Side-chain swaps in a minibinder against ATG10

The target was the ubiquitin-like-conjugating enzyme ATG10 from Spiruromorpha.

Target sequence: MGTISKAKFDQDIEELVRKTADFDISYQWHIKEHRNGQFCANNSVVERNGETIMRTFHITYSEIYNVPILWFIFSRQTGALLDIDEILEMIPVDTRKRLMADSLTSISQREHPFFNLFFYHIHPCKTAAVMKNVIYDNYIISWLSIFASLLHLLPLPNELFTKNDSSLIRVQNSE

Starting binder sequence: SLAEIKYYKKLIEAFRGLIALLKRQVRSAEERGEDSEEDKEVIKFFKMLIPINQDFIKRLEALL

Backbone model:
């Protein structure tokens, strides 16, 4: 347990897209088609230290690990890419120190499965163990809430972090 | 800036929900007495995430 089928992955990214469609563009996810399958994409722009940083996130399915993979690449307006040290500097220093001490997540650079371009990704090898006992209606939303909060890199609205918690259900119903 | 305040409040609620989830998972694992090396690593990971998300909340609250 802790894995997800390709069919469930496809259903769950469709739900993520629907649930984010009415948000500001920076919080929207979109399904992209590729001849080898589909993936989910979010693009946002942030301001940091007087410069504009363009952030790209992709969610793909790993046939090897049977879990999703989070890919990311950040660029300046000039087109220049940020390296990993520059990306990690965007994370608060205490969080960065804890992340760098963790053994369950590793960030590495790999060629994207659909493009001739290197992205950073969170290696999928421990994802199933993390997700094994997590209670979820939507695997992708739960997985994203866990890993996005670790990186402090995604502007996720609170509706996406919910589980079947009665307090959260009441918040959703009250609008 | 009002739109940003509403967004920050939504993030705070999301991080609180995640903290509650993580604490529930840690308590559940400790009650079961799971002690495989993988289970111990996952519990340690969840315990690490709790203060990270608490720090995010503090930083967001300072912006309100």
């Amino acid at each position: 347990m802790g894995t997800i089928s390709k069919a469930k992955f496809d259903q769950d990214i469709e739900e993520l897209v629907r649930k984010t469609a009415d948000f500001d563009i920076s919080y929207q996810w979109h399904i992209k088609e590729h001849r080898n399958g589909q993936f989910c994409a979010n693009n946002s722009v942030v301001e940091r230290n007087g410069e504009t940083i363009m952030r790209t996130f992709h969610i793909t399915y790993s046939e090897i690990y049977n879990v999703p993979i989070l890919w990311f690449i950040f660029s300046r307006q000039t087109g220049a890419l940020l390296d990993i040290d520059e990306i990690l500097e965007m994370i608060p220093v205490d969080t960065r120190k804890r992340l760098m001490a963790d053994s369950l997540t590793s960030i590495s650079q790999r060629e994207h499965p659909f493009f001739n371009l290197f992205f950073y990704h969170i290696h999928p090898c421990k994802t199933a163990a993390v997700m094994k006992n997590v209670i979820y209606d939507n695997y992708i939303i739960s997985w994203l809430s866990i890993f996005a909060s670790l990186l402090h890199l995604l502007p996720l609205p609170n509706e996406l972090f919910t589980k079947n918690d009665s307090s959260l259900i009441r918040v959703q119903n009250s609008e | 800036s009002l739109a940003e305040i509403k967004y920050y409040k939504k993030l705070i609620e999301a991080f609180r929900g995640l903290i509650a989830l993580l604490k529930r998972q840690v308590r559940s694992a400790e009650e079961r007495g799971e002690d495989s090396e993988e289970d111990k690593e996952v519990i340690k990971f969840f315990k690490m995430l709790i203060p990270i998300n608490q720090d995010f909340i503090k930083r967001l609250e300072a912006l309100l």

All structures and binding effects described here were predicted by computation, and none was measured.

1. E13Q+L21A in the binder produced predicted binding equivalent to that of the starting design, which remained the running best. Both positions lay on helix 1, where neither E13 nor Q13 made a lasting contact with the target. L21 had made none either, but in a shifted pose the smaller A21 rested against target I169, and binder F45 gained packing with target I146. These added contacts brought no evident benefit.

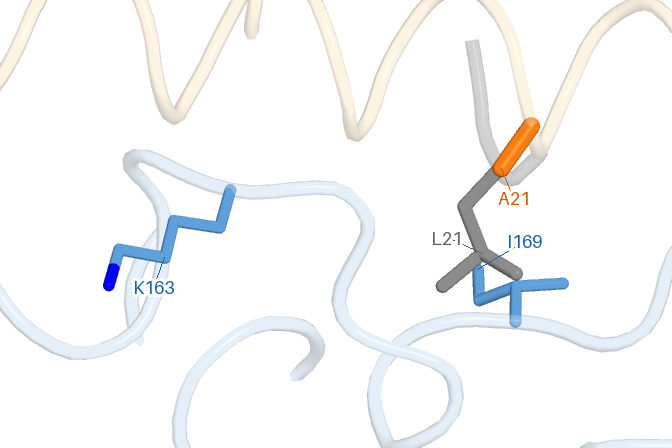
L21A is shown with target K163 and I169, with the old side chain in gray, the new one in orange and the target's residues in blue. Here and below, any dashes link polar atoms that lie close in one sampled model; the description keeps to bonds found in a majority of the models.

2. E41Y+I52A amounted to a neutral pair of swaps for predicted binding and was not kept. On helix 2, Y41 preserved the glutamate's packing with target L104 and added a hydrogen bond to its backbone, while the salt bridge to target K126 gave way to packing. I52 had lain against target T95 and R98, which A52 only grazed. The pose moved, and among other changes binder E38 gained a salt bridge to target K132 while binder L18 left target I146. Gains and losses may have cancelled.

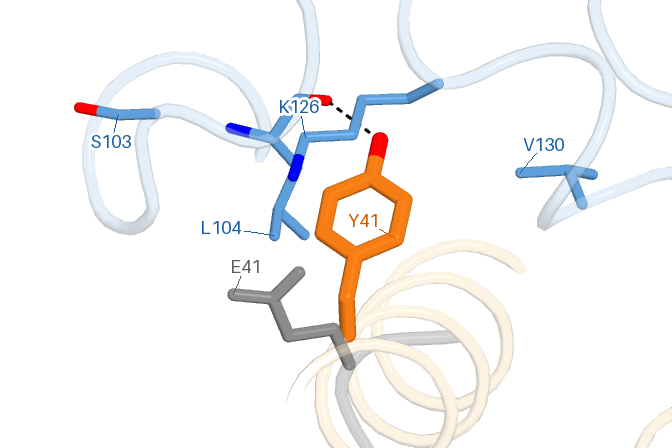
E41Y is shown with target S103, L104, K126 and V130.

3. The modelled interface of R32K with the target was likely as good as that of the running best, which stayed unchanged. R32, on helix 1, had only brushed target N133, and the lysine found no regular partner. Exchanging one positive side chain for another at the margin of the site apparently mattered little.

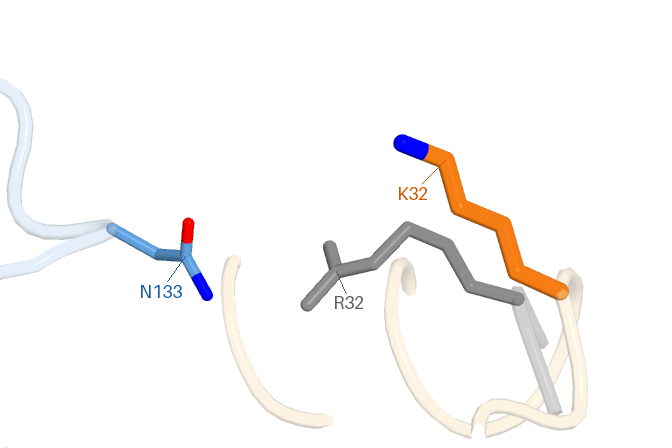
R32K is shown with target N133.

4. With K10Q in place, predicted binding was about the same as for the running best, and the swap was set aside. Neither lysine nor glutamine at this helix 1 position engaged the target consistently, which suggested that the positive charge contributed little in this pose.

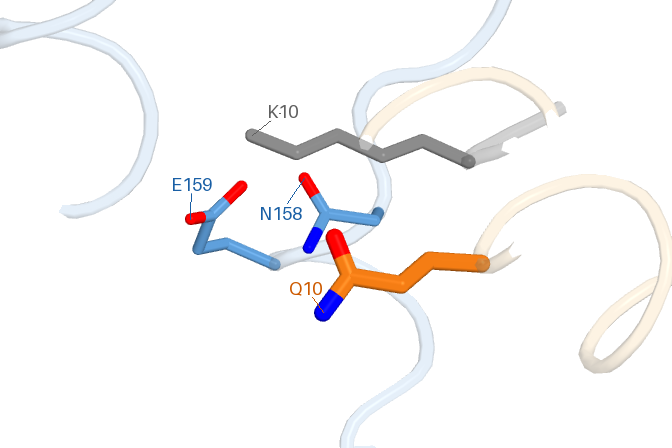
K10Q is shown with target N158 and E159.

5. The computed verdict on F45D+M48I was that it was severely detrimental. In the running best, F45 on helix 2 sat among target L104, T105, V130 and L150, and M48, a turn further along, lay against target R98 and D102. The mutant could not be placed reliably on the target, so its contacts were unknown. Burying a carboxylate in a largely nonpolar patch would be costly, although this pair could not separate that effect from the loss of the methionine.

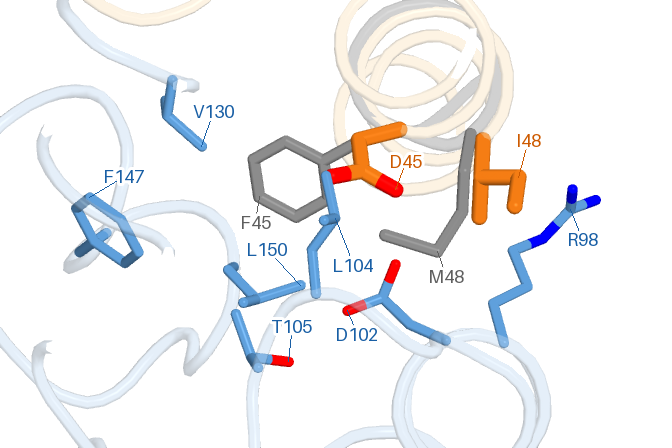
F45D+M48I is laid onto the earlier design's pose, with target R98, D102, L104, T105, V130 and L150.

6. F45V, when compared with the running best, produced looser predicted binding. No dependable pose emerged to show what became of the phenylalanine's contacts with target L104, T105, V130 and L150. Because valine is also nonpolar, this single swap suggested that hydrophobic character was not enough, and that the side chain needed the reach and breadth of the ring to span the patch.

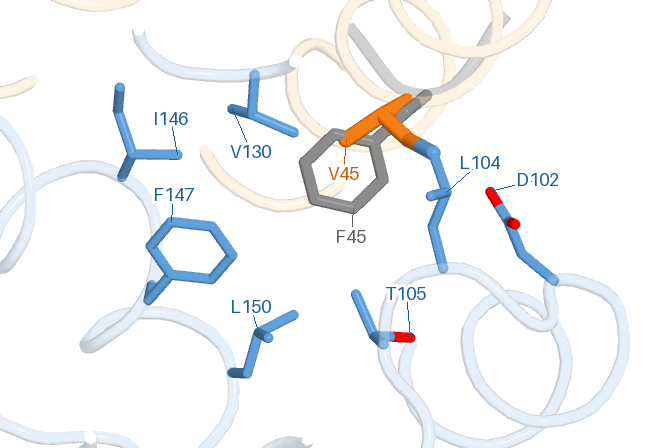
F45V is shown with target L104, T105, V130, I146 and L150.

7. F46T was a downgrade to predicted binding. F46, the next residue along helix 2, had rested on target V130, a residue also contacted by binder V42 and F45. The position of the mutant on the target was uncertain. Threonine is smaller and more polar than phenylalanine, so it plausibly left this nonpolar cluster incompletely packed.

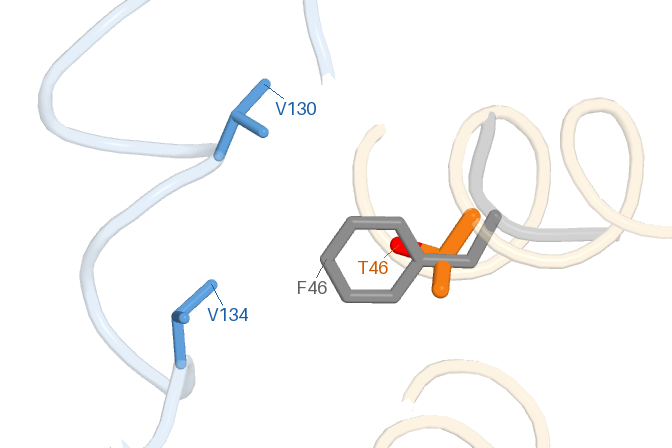
F46T is shown with target V130 and V134.

8. For V42F, the modelled interface was likely worse than that of the running best. V42 on helix 2 had fitted against target A129 and V130, whereas the phenylalanine mutant had no trustworthy placement. Crowding was a reasonable inference, since a site that accommodates valine may lack room for a ring, even where neighbouring positions favor one.

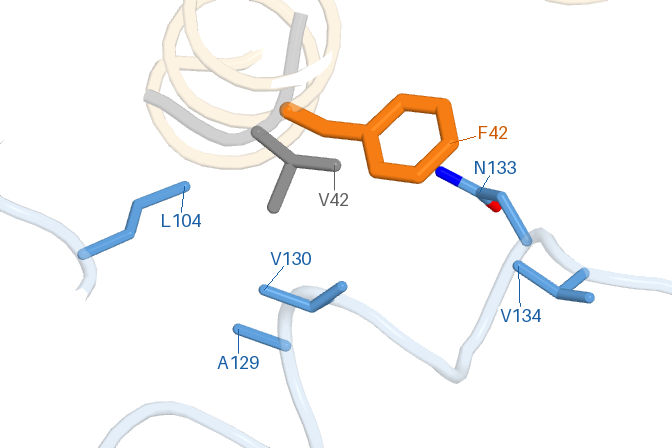
V42F is shown with target L104, A129, V130, N133 and V134.

9. With R24K+F46D in place, binding was predicted to be far weaker than for the running best. R24 on helix 1 had made no sustained contact with the target, while F46 had covered target V130. The new contacts could not be established. A charge introduced into the nonpolar cluster seemed a likelier cause than the conservative swap at position 24, in keeping with F46T, but neither swap was tested alone.

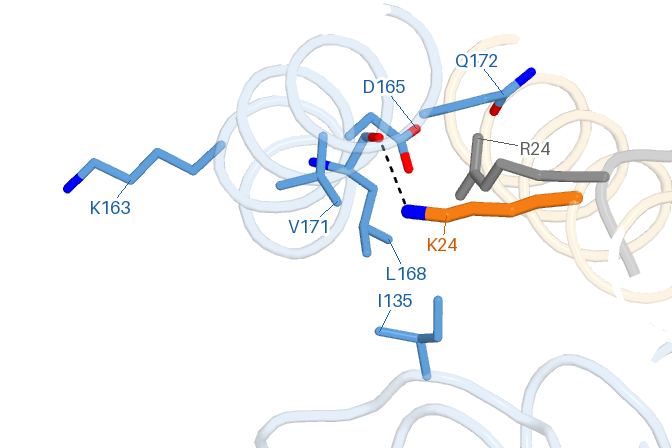
R24K is shown with target I135, K163, D165, L168, V171 and Q172.

10. The prediction for F45G returned a strongly detrimental verdict. Glycine removed the whole side chain that had joined target L104, T105, V130 and L150, and the mutant lacked a well-defined binding pose. The loss was greater than with valine, perhaps because glycine offers no side-chain packing and also tends to destabilize a helix.

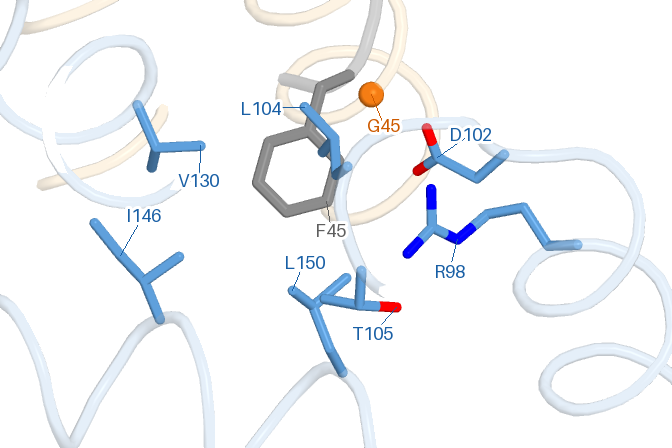
F45G is shown with target L104, T105, V130, I146 and L150.

11. F46K+D55Q produced looser predicted binding than the running best, which was still the starting design. On helix 2, D55Q removed a negative charge that had sat near the like charge of target D94, while F46K replaced the ring on target V130. The mutant's pose was too uncertain to read. Any relief of repulsion was presumably outweighed by the loss of F46, although the effect of D55Q alone remained unknown.

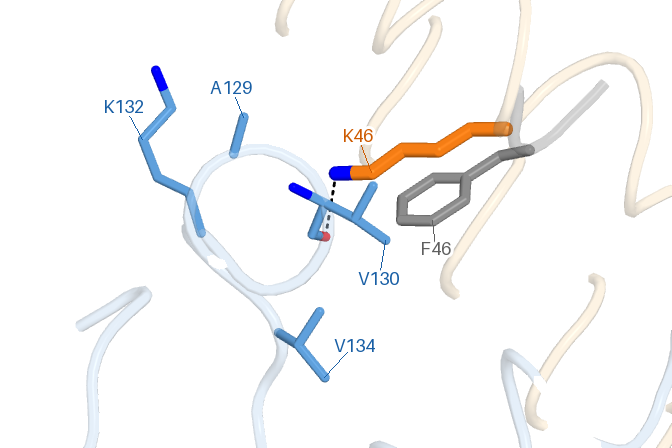
F46K is shown with target A129, V130, K132 and V134.

12. P51L was an upgrade to predicted binding, and this mutant became the running best. Proline and leucine both lay against target R98, while the pose shifted and binder L18 lost its packing with target I146. The contacts therefore did not explain the gain. Proline lacks the backbone amide hydrogen used in helical hydrogen bonding, so leucine may have made helix 2 more regular while still suiting the aliphatic stem of the target arginine.

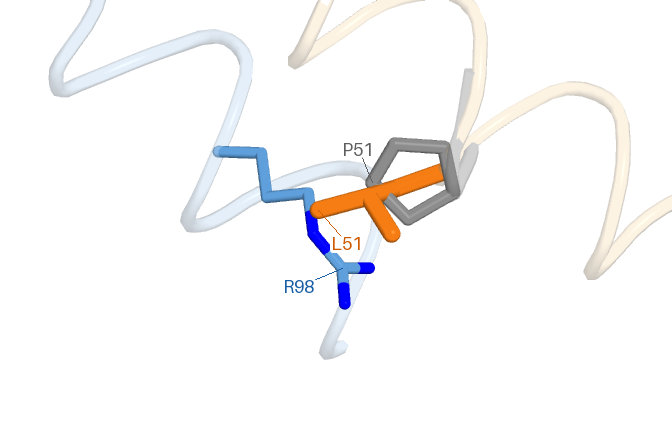
P51L is shown with target R98.

13. The modelled interface for L18V, added to P51L, was likely on a par with that of the running best, and the swap was not retained. Both side chains at this helix 1 position touched target S145. Elsewhere, binder L21 gained packing with target I146, and binder Q25 lost its hydrogen bond to the backbone of target N133. The shorter side chain seemed sufficient for this contact.

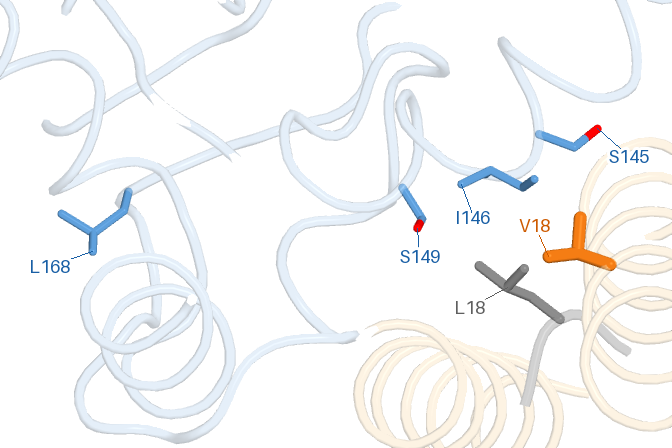
L18V is shown with target S145, I146, S149 and L168.

14. With R59S in place, expected binding was about the same as for the running best, which was left as it was. R59, late in helix 2, had made only glancing contact with target P92, and serine made no persistent contact. Binder D55 came close to the like charge of target D94, but neither this nor the loss of the arginine carried an apparent net cost.

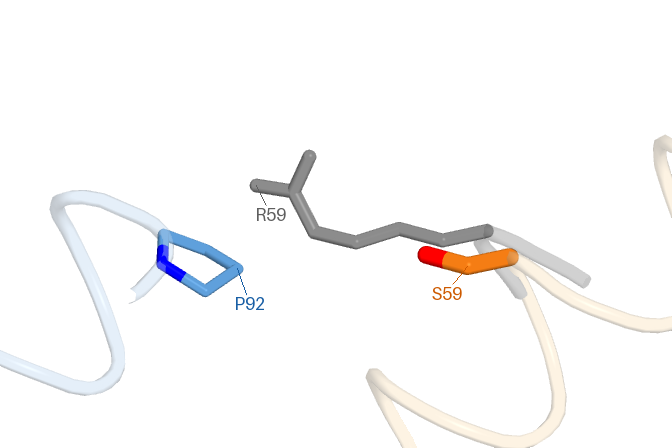
R59S is shown with target P92.

15. The computed verdict on F45K was detrimental. In the running best, F45 contacted target D102, L104, T105, V130, I146 and L150. Lysine kept the packing with target D102, L104 and V130, and formed a salt bridge to D102 and a hydrogen bond to T105, but it no longer touched I146 or L150. Binder V42 also left target A129, although binder F15 and E41 gained contacts with target L156 and S103, respectively. The new polar bonds apparently could not replace the ring's broad nonpolar packing, consistent with the aspartate, valine and glycine mutants.

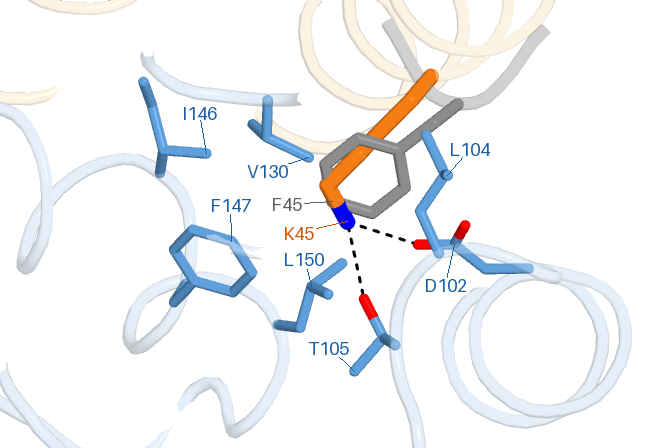
F45K is shown with target D102, L104, T105, V130, I146 and L150.

16. F15Y+F56R, when compared with the running best, produced far tighter predicted binding, and both swaps were carried forward with P51L. On helix 1, F15 had scarcely reached target S149, whereas Y15 settled against target I169. On helix 2, R56 preserved the phenylalanine's packing with target S149 and H152 and added hydrogen bonds to both side chains and to the S149 backbone. As the pose shifted, binder Y7 moved from target Y27 to F161 and L168, and binder A14 met target I169. Binder Q25 lost its hydrogen bond to the backbone of target N133, and binder V42 left target V130. The gain could have come from the new nonpolar packing of helix 1, the swap at position 56, or both.

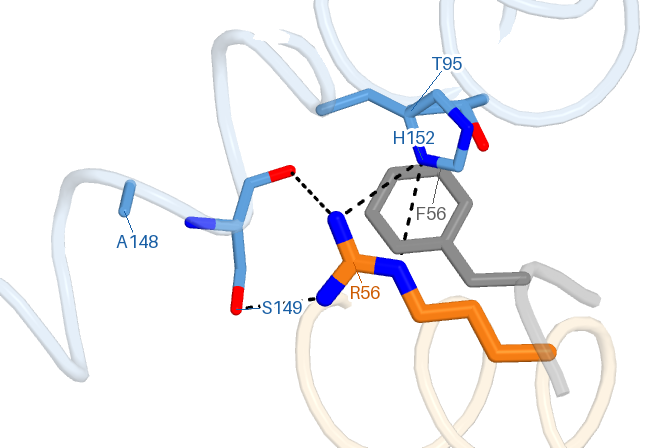
F56R is shown with target T95, A148, S149 and H152.

17. R56I was a neutral swap for predicted binding, and the running best kept its arginine. Isoleucine retained packing with target H152 but gave up the contact with target S149 and all of the arginine's hydrogen bonds. Those bonds thus appeared dispensable. This pointed toward Y15 and the repositioned helix 1 as the source of the preceding gain, although F15Y was never tested alone and removing F56 might itself have helped.

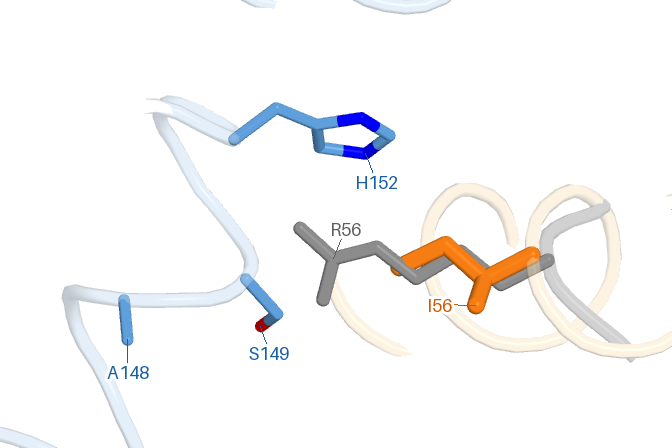
R56I is shown with target A148, S149 and H152.

The best design overall was F15Y+P51L+F56R. It was predicted to bind far better than the starting design, and its interface was modelled with confidence.

Final binder sequence: SLAEIKYYKKLIEAYRGLIALLKRQVRSAEERGEDSEEDKEVIKFFKMLILINQDRIKRLEALL

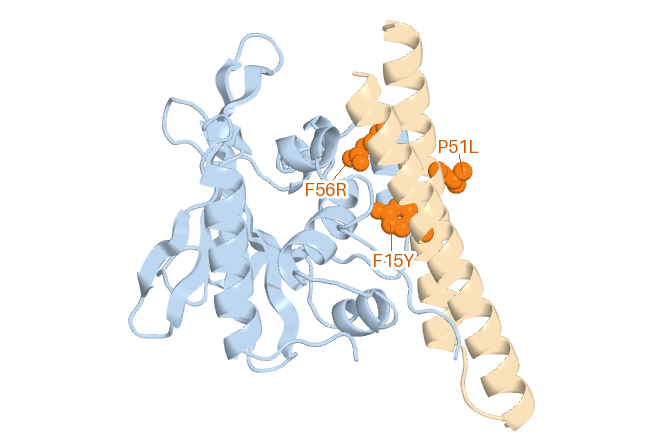
The whole final complex is shown with the target in pale blue, the binder in pale orange and the side chains that differ from the start as orange spheres.

Taken together, the predictions favored a binder built around a nonpolar cluster on helix 2. Phenylalanine was preferred at position 45, where it finally lay against target L104, T105, V130, I146 and L150, and at position 46, against target V130 and I146. A compact valine suited position 42, beside target A129, and leucine was preferred to proline at position 51, against target R98. Tyrosine at position 15 was favored in combination with arginine or isoleucine at position 56, either of which contacted target H152. In the final pose, binder Y7 met target F161 and L168, while binder L11, A14 and Y15 gathered around target I169.

Salt bridges to target D94, R98, K126, K132 and D165 surrounded this packing, but their individual value was not established, and swaps at binder positions 10, 18, 32 and 59 made little predicted difference in the earlier designs where they were tried. What the predictions argued against was a small, polar or charged residue in place of F45 or F46, even one that formed new polar bonds, along with an aromatic ring at position 42 and a proline at position 51.